A nanobody against the probable endopeptidase Spr: replacements at the interface

The target is the probable endopeptidase Spr from Gammaproteobacteria, an enzyme of the family that cuts peptide crosslinks in the bacterial cell wall. The structures and outcomes here are all computed, each outcome being a prediction that rests on the score of a modelled interface, and nothing has been measured. Both chains are numbered sequentially from their first residue as shown.

Target sequence: MRLRHLIAVALLLVLAGCSSHRAPPPSGKLSDPIYVLAQLKEQHRTWHGAPYRYGGMSRSGVDCSGFVLLTFQDRFNINLPRTTRQQANIGSPVSRTELMPGDLVFFKTGRGENGLHVGIYDADGNFLHASTSKGVMTSSLDSPYWKSAYWQSRRL

Starting nanobody sequence: QVQLVESGGGLVQAGGSLRLSCAASGYTLSNYDIGWFRQAPGKEREGVAAMLSLNGGTLYADSVKGRFTISRDKGKNTVYLQMDSLKPEDTATYYCAAFSNSPGEKLVDHWGQGTQVTVSS

Here is the predicted structure of the unmutated complex.
């Protein structure tokens, strides 16, 4: 009886410890998830149809990390590093089940910028990104392609 | 033309309740993400709650979580914000907004005129 209670207490402490390692809440302008969602919808509308261009930094052509950089700069006044690999190392890790609007989602696609890809989590399993094939668009994390390519997520 | 109309605001004592309504004409609200926002004098507009069209998920500001509930009545093309345990700091003009999930759609973000909520101590 008491040994099982000690094991149960130890298991609860381990679970509580694991919970304390969850990603911190977003900060600054990112701390309002409804506002972030609204800004990402406006960003998508403004950038709709913008084609993909490796190294691009404008609505006439933009790559995945360039689009993320410009979005965070223009909508949230946050400066991000230029490349997908650099962006993959900033902020705090966040699990796929804890995603909030504005979290960065990263993929190993074997295409684009050294086989890496980045987008911005929107809502409902969707993310906003500059697709190598279709330009700026929303895609689903639950689609077979993006699900299989998924690597990690970061919260700023 | 698409129109959003907020209603249900008013003066209420602290600890009281109000239910705000966001009614739409010209389109079906269930096809849009719906957000409730508020703005107090001299402050920036802030998000309060959102209802997501794709999965029916909800988001809440931390300051209202557990006190406010967003819901919808598909039969009336209306989204509600039930506000319980109201505090003086909830005093603001409340707006609803509809956001399109369709890429390339010209008609996207629509805001209502707002409804005043005043919570007295």
């Amino acid at each position: 009886m008491r040994l099982r209670h000690l094991i149960a207490v130890a298991l609860l402490l381990v679970l509580a410890g694991c919970s304390s390692h969850r990603a911190p809440p977003p900060s600054g302008k990112l701390s309002d998830p409804i506002y972030v969602l609204a800004q990402l919808k406006e960003q998508h509308r403004t950038w709709h149809g913008a084609p993909y261009r490796y190294g691009g930094m404008s609505r006439s052509g933009v790559d995945c990390s360039g689009f993320v950089l410009l979005t965070f700069q223009d909508r949230f006044n946050i400066n991000l590093p230029r490349t997908t690999r650099q962006q993959a190392n900033i902020g705090s890790p966040v699990s796929r089940t804890e995603l909030m609007p504005g979290d960065l989602v990263f993929f190993k696609t074997g295409r684009g910028e050294n086989g890496l890809h980045v987008g911005i989590y929107d809502a409902d399993g969707n993310f906003l990104h500059a697709s190598t094939s279709k330009g700026v668009m929303t895609s689903s994390l639950d689609s077979p392609y993006w699900k299989s390519a998924y690597w990690q997520s970061r919260r700023l | 033309q698409v129109q959003l109309v907020e209603s249900g605001g008013g003066l209420v004592q602290a600890g009281g309740s109000l239910r705000l309504s966001c009614a739409a004409s010209g389109y079906t609200l269930s096809n849009y993400d719906i957000g409730w926002f508020r703005q107090a004098p001299g402050k920036e507009r802030e998000g309060v709650a959102a209802m997501l069209s794709l999965n029916g998920g909800t988001l809440y500001a931390d300051s209202v979580k557990g006190r406010f509930t967003i819901s919808r009545d598909k039969g009336k093309n209306t989204v509600y914000l039930q506000m319980d345990s109201l505090k003086p700091e909830d005093t603001a003009t409340y707006y609803c907004a509809a956001f399109s999930n369709s890429p390339g759609e010209k008609l996207v973000d629509h805001w209502g005129q707002g409804t005043q909520v005043t919570v007295s101590s």

The starting design sits on a helical stretch of the target running from Pro33 to Arg45, with Asp32, His48, Ala123 and Asp124 at its edges. In CDR1, binder Asp33 forms a salt bridge with target Lys41. From the framework, Phe37 rests on target Ile34, and the backbone of Gly47 hydrogen-bonds to Asp32. In CDR2, Ala50 and Leu59 cover Ile34, while Leu52, Leu54 and Asn55 meet the Ala123–Asp124 edge. In CDR3, Phe99 lies over Ala38 and Lys41, Asn101 hydrogen-bonds to Lys41, Pro103 touches His44 and His48, and Val108 touches Arg45. This design is the first current lead, and every mutant is built on the lead of its moment.

Carrying L52Y + P103Y, in CDR2 and CDR3, the binder is predicted to be impaired in binding relative to the current lead, which is kept. Leu52 touches target Ala123 and Asp124; Tyr52 keeps both and adds Leu37. Pro103 touches His44 and His48, whereas Tyr103 keeps only His48. The lost His44 contact may contribute, though the pair cannot be separated.

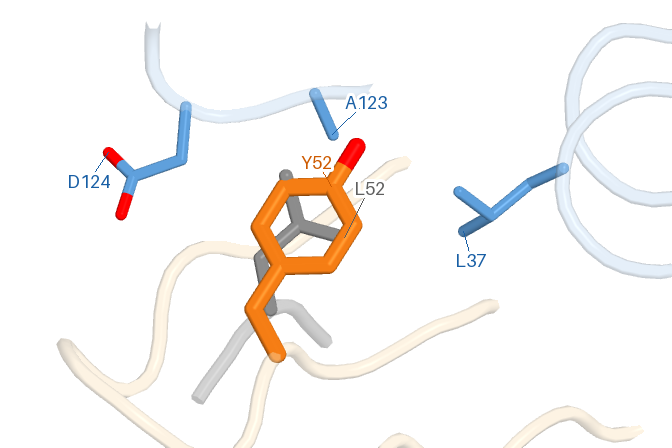
Close-up of L52Y, with the old side chain in gray, the new one in orange, and target residues Leu37, Ala123 and Asp124 in blue. Each close-up shows one of several predicted models, with close polar atoms joined by dashes; only those that persist from model to model count as bonds in the text.

Once the L54S + F99M mutant is considered, in CDR2 and CDR3, predicted binding is expected to stay about level with the current lead, which is kept. Ser54 all but loses the contact that Leu54 makes with target Asp124. Met99 still covers Ala38 and Lys41 as Phe99 does, plausibly because it too is large and nonpolar.

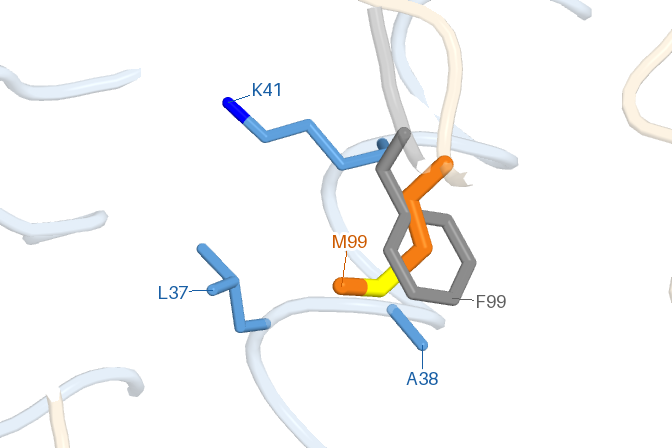
Close-up of F99M, with target residues Leu37, Ala38 and Lys41.

The binder with F99Q + V108Q, both in CDR3, is a weaker predicted hit than the current lead, which is kept. Gln99 still touches target Ala38 and Lys41, and its side chain hydrogen-bonds to the backbone of Ala38. Gln108 loses Val108's contact with Arg45, and in CDR2 Leu52 loses Ala123 and Leu54 loses Asp124. A polar side chain at 99 may be a poorer cover for this patch than a nonpolar one.

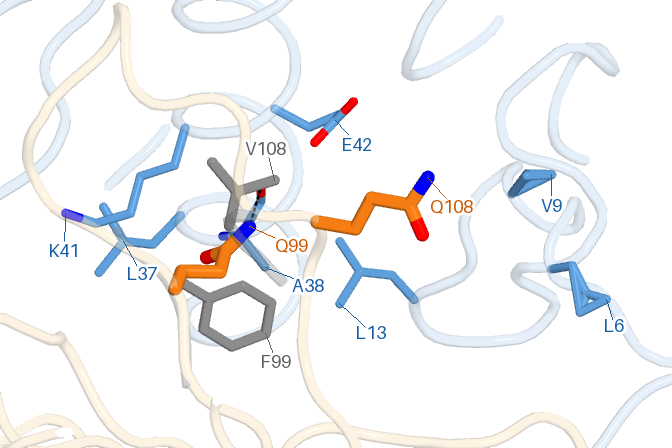
Close-up of F99Q and V108Q, the old binder laid onto the new pose, with target residues including Ala38, Lys41 and Glu42.

Carrying L52S + S53N, neighbours in CDR2, the binder is predicted to be impaired in binding against the current lead, which is kept. Ser52 exchanges the nonpolar contacts of Leu52 with target Ala123 and Asp124 for a hydrogen bond to Asp124. Asn53 has no lasting contact, where Ser53 has only a marginal one, and Leu54 lets go of Asp124. The loss of nonpolar cover is a likely cost.

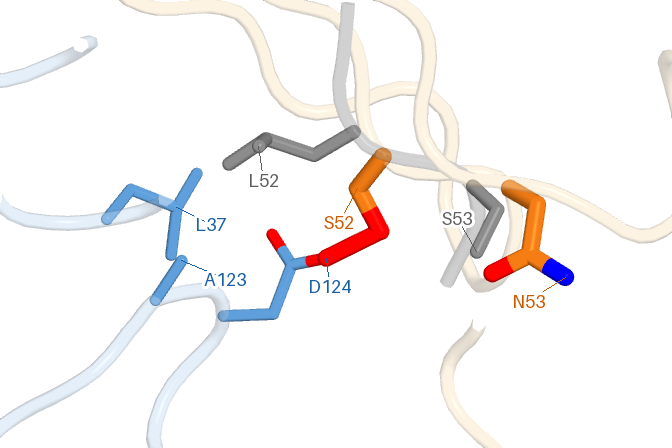
Close-up of L52S and S53N, with target residues Leu37, Ala123 and Asp124.

Once the D33E + L52W mutant is considered, in CDR1 and CDR2, predicted binding is expected to fall far below the current lead, which is kept. Glu33 preserves the salt bridge that Asp33 makes with target Lys41. Trp52 moves from Ala123 and Asp124 to Leu37, and Leu54 also loses Asp124, although Leu59 gains Pro33. The bulk of tryptophan may be what displaces this edge.

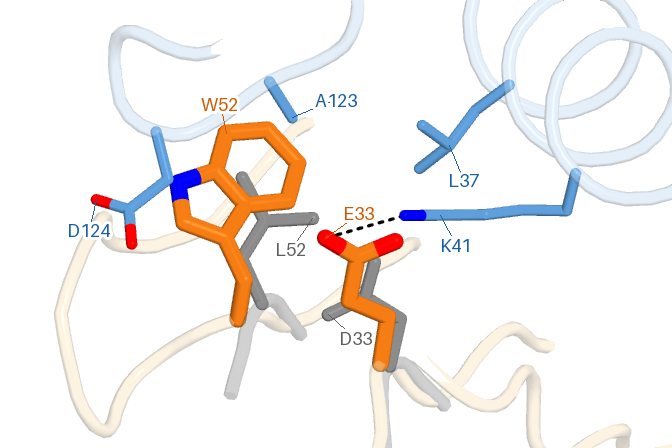
Close-up of L52W and D33E, with target residues Leu37, Lys41, Ala123 and Asp124.

The binder with A50I + N101A, in CDR2 and CDR3, is a far weaker predicted hit than the current lead, which is kept. In the lead, Ala50 rests on target Ile34 and Asn101 hydrogen-bonds to Lys41. The model of the mutant is too uncertain for its contacts to be read. Alanine has no polar group in its side chain to replace that hydrogen bond, but how much this matters beside the larger Ile50 remains open.

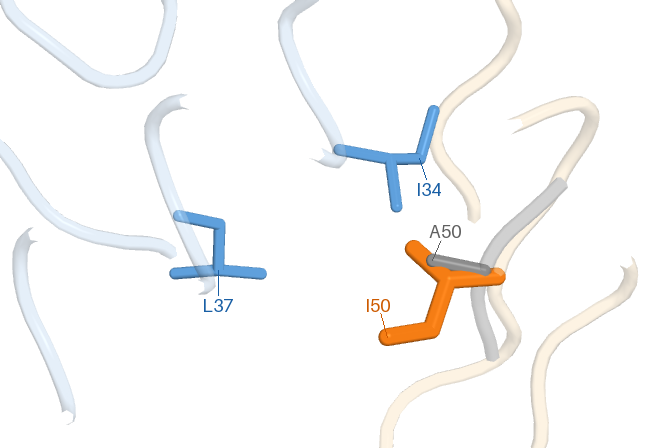
Close-up of A50I, with target residues Ile34 and Leu37.

Carrying L52F + N101Y, in CDR2 and CDR3, the binder is predicted to be severely impaired in binding relative to the current lead, which is kept. The replacements affect Leu52, on target Ala123 and Asp124, and Asn101, bonded to Lys41. Again the modelled pose cannot be trusted, so no contact explains the result. Both new side chains are larger and aromatic, and may fit poorly.

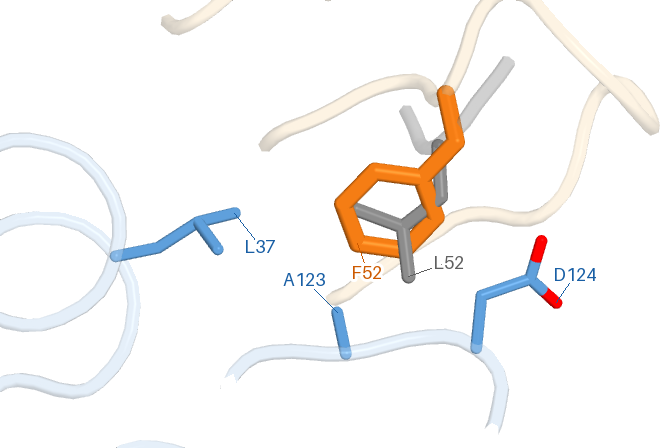
Close-up of L52F, with target residues Leu37, Ala123 and Asp124.

Once the S100P + V108S mutant is considered, both in CDR3, predicted binding is expected to increase relative to the current lead, and this mutant becomes the new lead. Ser100 only grazes target Lys41, while Pro100 rests against Arg45. Ser108 gives up Val108's contact with Arg45, but binder Asp109 now forms a salt bridge with that same arginine. Leu54 loses Asp124 and Asn101 loses its hydrogen bond to Lys41. The new pairing of opposite charges may outweigh these losses; the pair shares the credit.

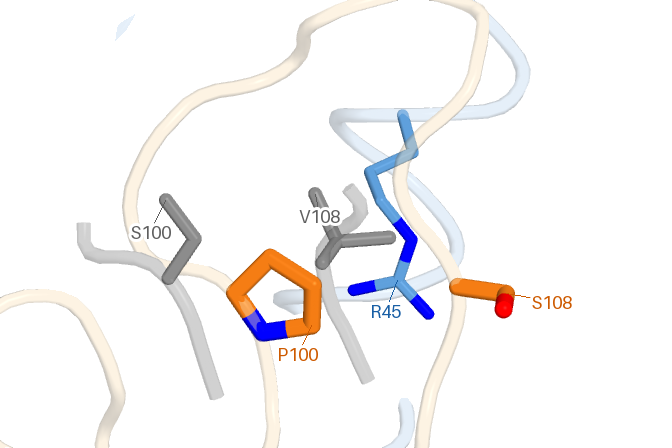
Close-up of S100P and V108S, with target residue Arg45.

The binder with L107W + D109Y, both in CDR3, is a weaker predicted hit than the current lead, which is kept. Trp107 touches target Lys41, Glu42 and Arg45, where Leu107 only brushes Arg45. Tyr109 rests on Ala38, but the salt bridge from Asp109 to Arg45 is gone, as is the acid's unfavourable closeness to Glu42. A neutral tyrosine cannot replace that salt bridge, which may explain part of the loss.

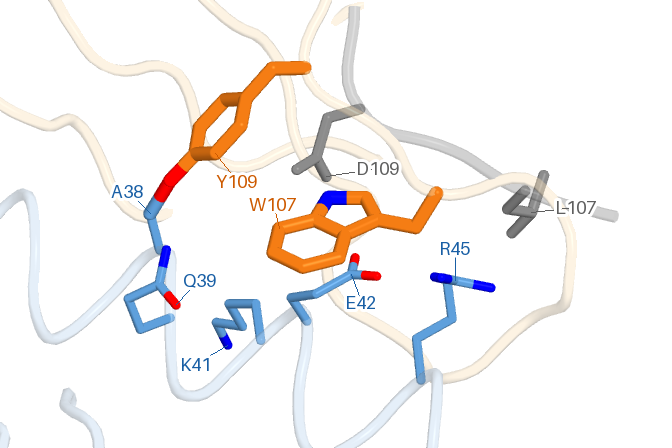
Close-up of D109Y and L107W, with target residues Ala38, Gln39, Lys41, Glu42 and Arg45.

Carrying L52Y + P100Q, in CDR2 and CDR3, the binder is predicted to be severely impaired in binding relative to the current lead, which is kept. Tyr52 again keeps target Ala123 and Asp124 and adds Leu37. Gln100 leaves Arg45, where Pro100 rests, and only grazes Lys41; Asp109 loses its salt bridge with Arg45. The weakened hold on Arg45 is a plausible cause.

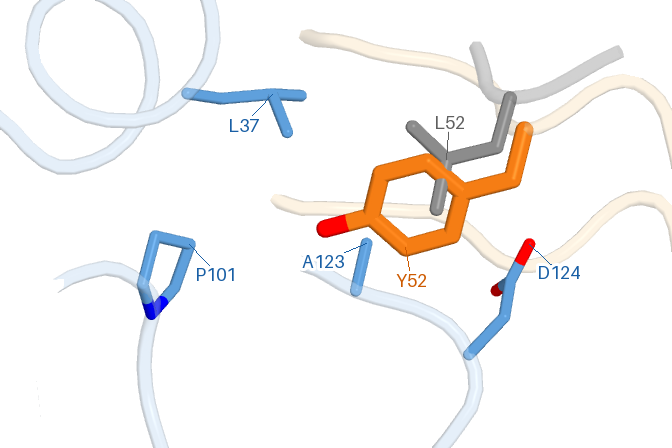
Close-up of L52Y, with target residues Leu37, Pro101, Ala123 and Asp124.

Once the F99Y + L107I mutant is considered, both in CDR3, predicted binding is expected to decrease relative to the current lead, which is kept. Tyr99 touches target Ala38, as Phe99 does, and adds Lys41. Ile107 loses Leu107's slight contact with Arg45, and the salt bridge from Asp109 to Arg45 disappears. The extra contact at 99 evidently does not make up for the rest.

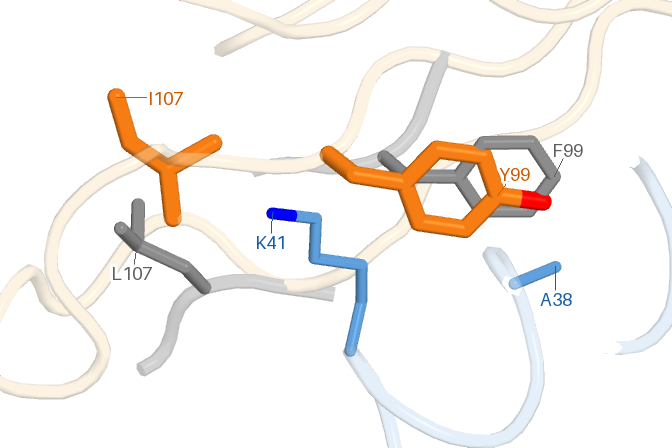
Close-up of F99Y and L107I, with target residues Ala38 and Lys41.

The binder with N55S + F99L, in CDR2 and CDR3, is a stronger predicted hit than the current lead, and it takes over as lead. Asn55 has no lasting contact in the previous lead; Ser55 makes a backbone hydrogen bond to target Asp124 and a further hydrogen bond to the same residue. Leu99 exchanges Ala38 for Leu37 and Lys41. Leu54 regains Asp124, through both its backbone and its side chain, although Asp33 now lies near that like-charged residue. Asp109 loses its salt bridge with Arg45 and its closeness to Glu42. Firmer hold on Asp124 may outweigh the lost salt bridge, but neither replacement is tested alone.

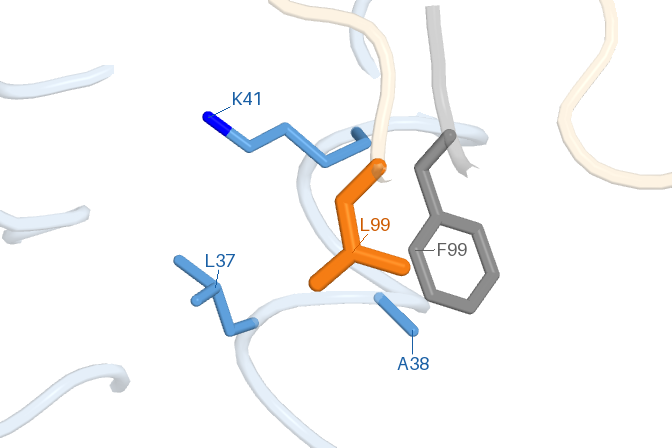
Close-up of F99L, with target residues Leu37, Ala38 and Lys41.

Carrying P100G + L107T, both in CDR3, the binder is predicted to be impaired in binding relative to the current lead, which is kept. Pro100 and Gly100 alike merely graze target Lys41. In this lead Leu107 covers Ala38 and Glu42 and its backbone hydrogen-bonds to Glu42; Thr107 has only a faint contact with Arg45. Leu99 swaps Lys41 for Ala38, Lys106 loses Arg45, and Asp109 returns close to like-charged Glu42. The smaller, more polar threonine may cover the helix less well.

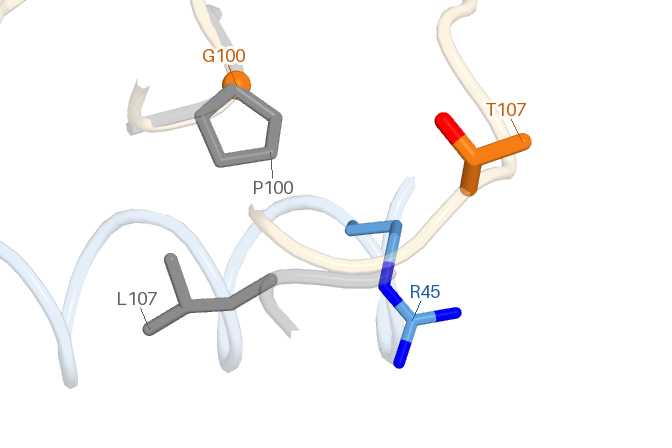
Close-up of L107T and P100G, the old binder laid onto the new pose, with target residue Arg45.

Once the L99W + N101D mutant is considered, both in CDR3, predicted binding is expected to fall far below the current lead, which is kept. Trp99 holds target Leu37 and Lys41 and adds Ala38. Asp101, despite a charge opposite to that of Lys41, loses the hydrogen bond Asn101 makes there. Leu54 also loses Asp124, and Asp33 moves away from it. The bulk of Trp99 may disturb the fit elsewhere.

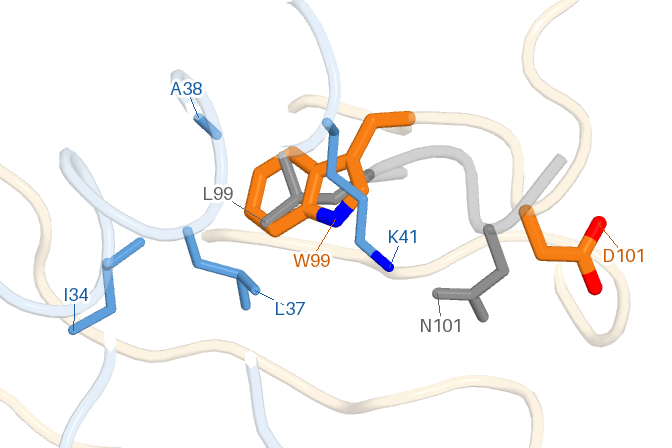
Close-up of L99W and N101D, with target residues Ile34, Leu37, Ala38 and Lys41.

The binder with S53A + P103V, in CDR2 and CDR3, is predicted to be a hit comparable to the current lead, which is kept. Ala53 loses a marginal contact with target Asp124. Val103 keeps Pro103's contacts with His44 and His48 and adds Arg45, while the backbone of Leu54 loses its hydrogen bond to Asp124. Valine is compact and nonpolar like proline, which may be why it is tolerated.

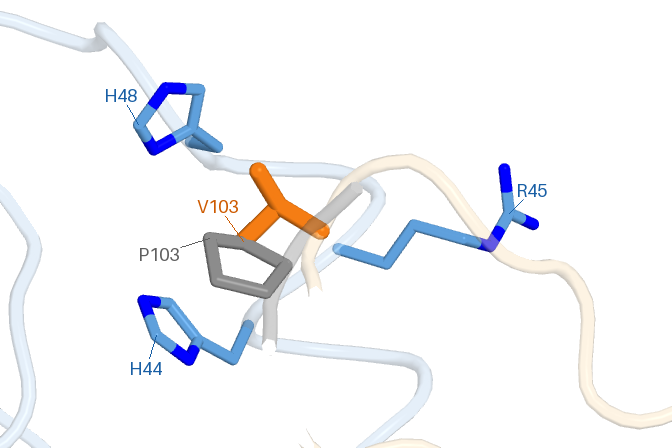
Close-up of P103V, with target residues His44, Arg45 and His48.

Carrying L99E + P103Y, both in CDR3, the binder is predicted to be severely impaired in binding relative to the current lead, which is kept. Glu99 keeps target Lys41 and gains a salt bridge with Arg45, but loses Leu37 and sits near like-charged Glu42. Tyr103 loses both histidines, and Leu54 loses Asp124. Lys106 pairs with Glu42 yet lies close to Arg45. The mixed charges on this helix may cancel much of what a charged side chain gains.

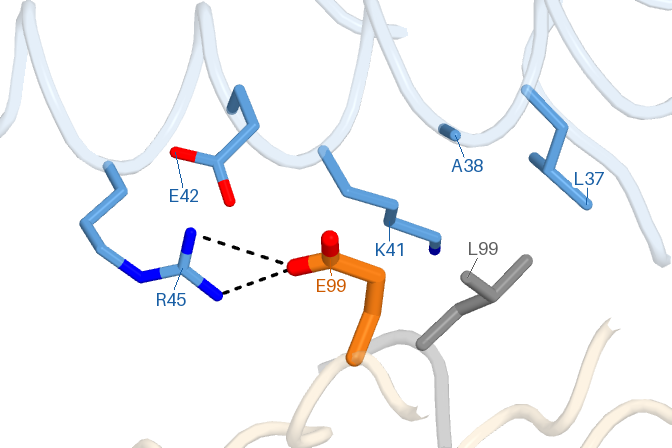
Close-up of L99E, with target residues Leu37, Ala38, Lys41, Glu42 and Arg45.

The best design overall is therefore the lead carrying N55S + F99L + S100P + V108S, which is predicted to bind far better than the starting design.

Final nanobody sequence: QVQLVESGGGLVQAGGSLRLSCAASGYTLSNYDIGWFRQAPGKEREGVAAMLSLSGGTLYADSVKGRFTISRDKGKNTVYLQMDSLKPEDTATYYCAALPNSPGEKLSDHWGQGTQVTVSS

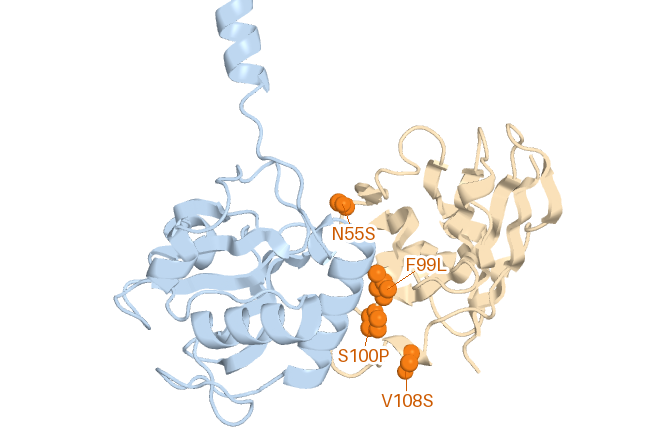
The whole final complex, with the target in pale blue, the binder in pale orange, and the side chains that differ from the start as orange spheres.

Taken together, the predictions favor a binder that covers the helix around Leu37, Ala38 and Lys41 with a nonpolar side chain of moderate size at position 99. Leucine is in the best design and methionine holds level in an earlier one, while glutamine, tyrosine, tryptophan and glutamate all appear in weaker mutants. At 52, leucine against Ala123 and Asp124 is favored over serine and over every aromatic residue tried. Serine at 55 suits Asp124 through hydrogen bonds, and asparagine at 101 suits Lys41; alanine, tyrosine and aspartate at 101 all accompany large losses. Position 103 favors a compact nonpolar residue beside His44 and His48, proline or valine rather than tyrosine, and 107 favors leucine over tryptophan, isoleucine or threonine. Proline at 100 is preferred to glutamine or glycine, although its contact is slight in the final design. Asp33 pairs with Lys41 and is best left in place. Bulky side chains at 52 and 99 are best avoided, as is any acid placed near Glu42 without a clear gain. Because the replacements came in pairs, these preferences remain provisional until each is tested alone.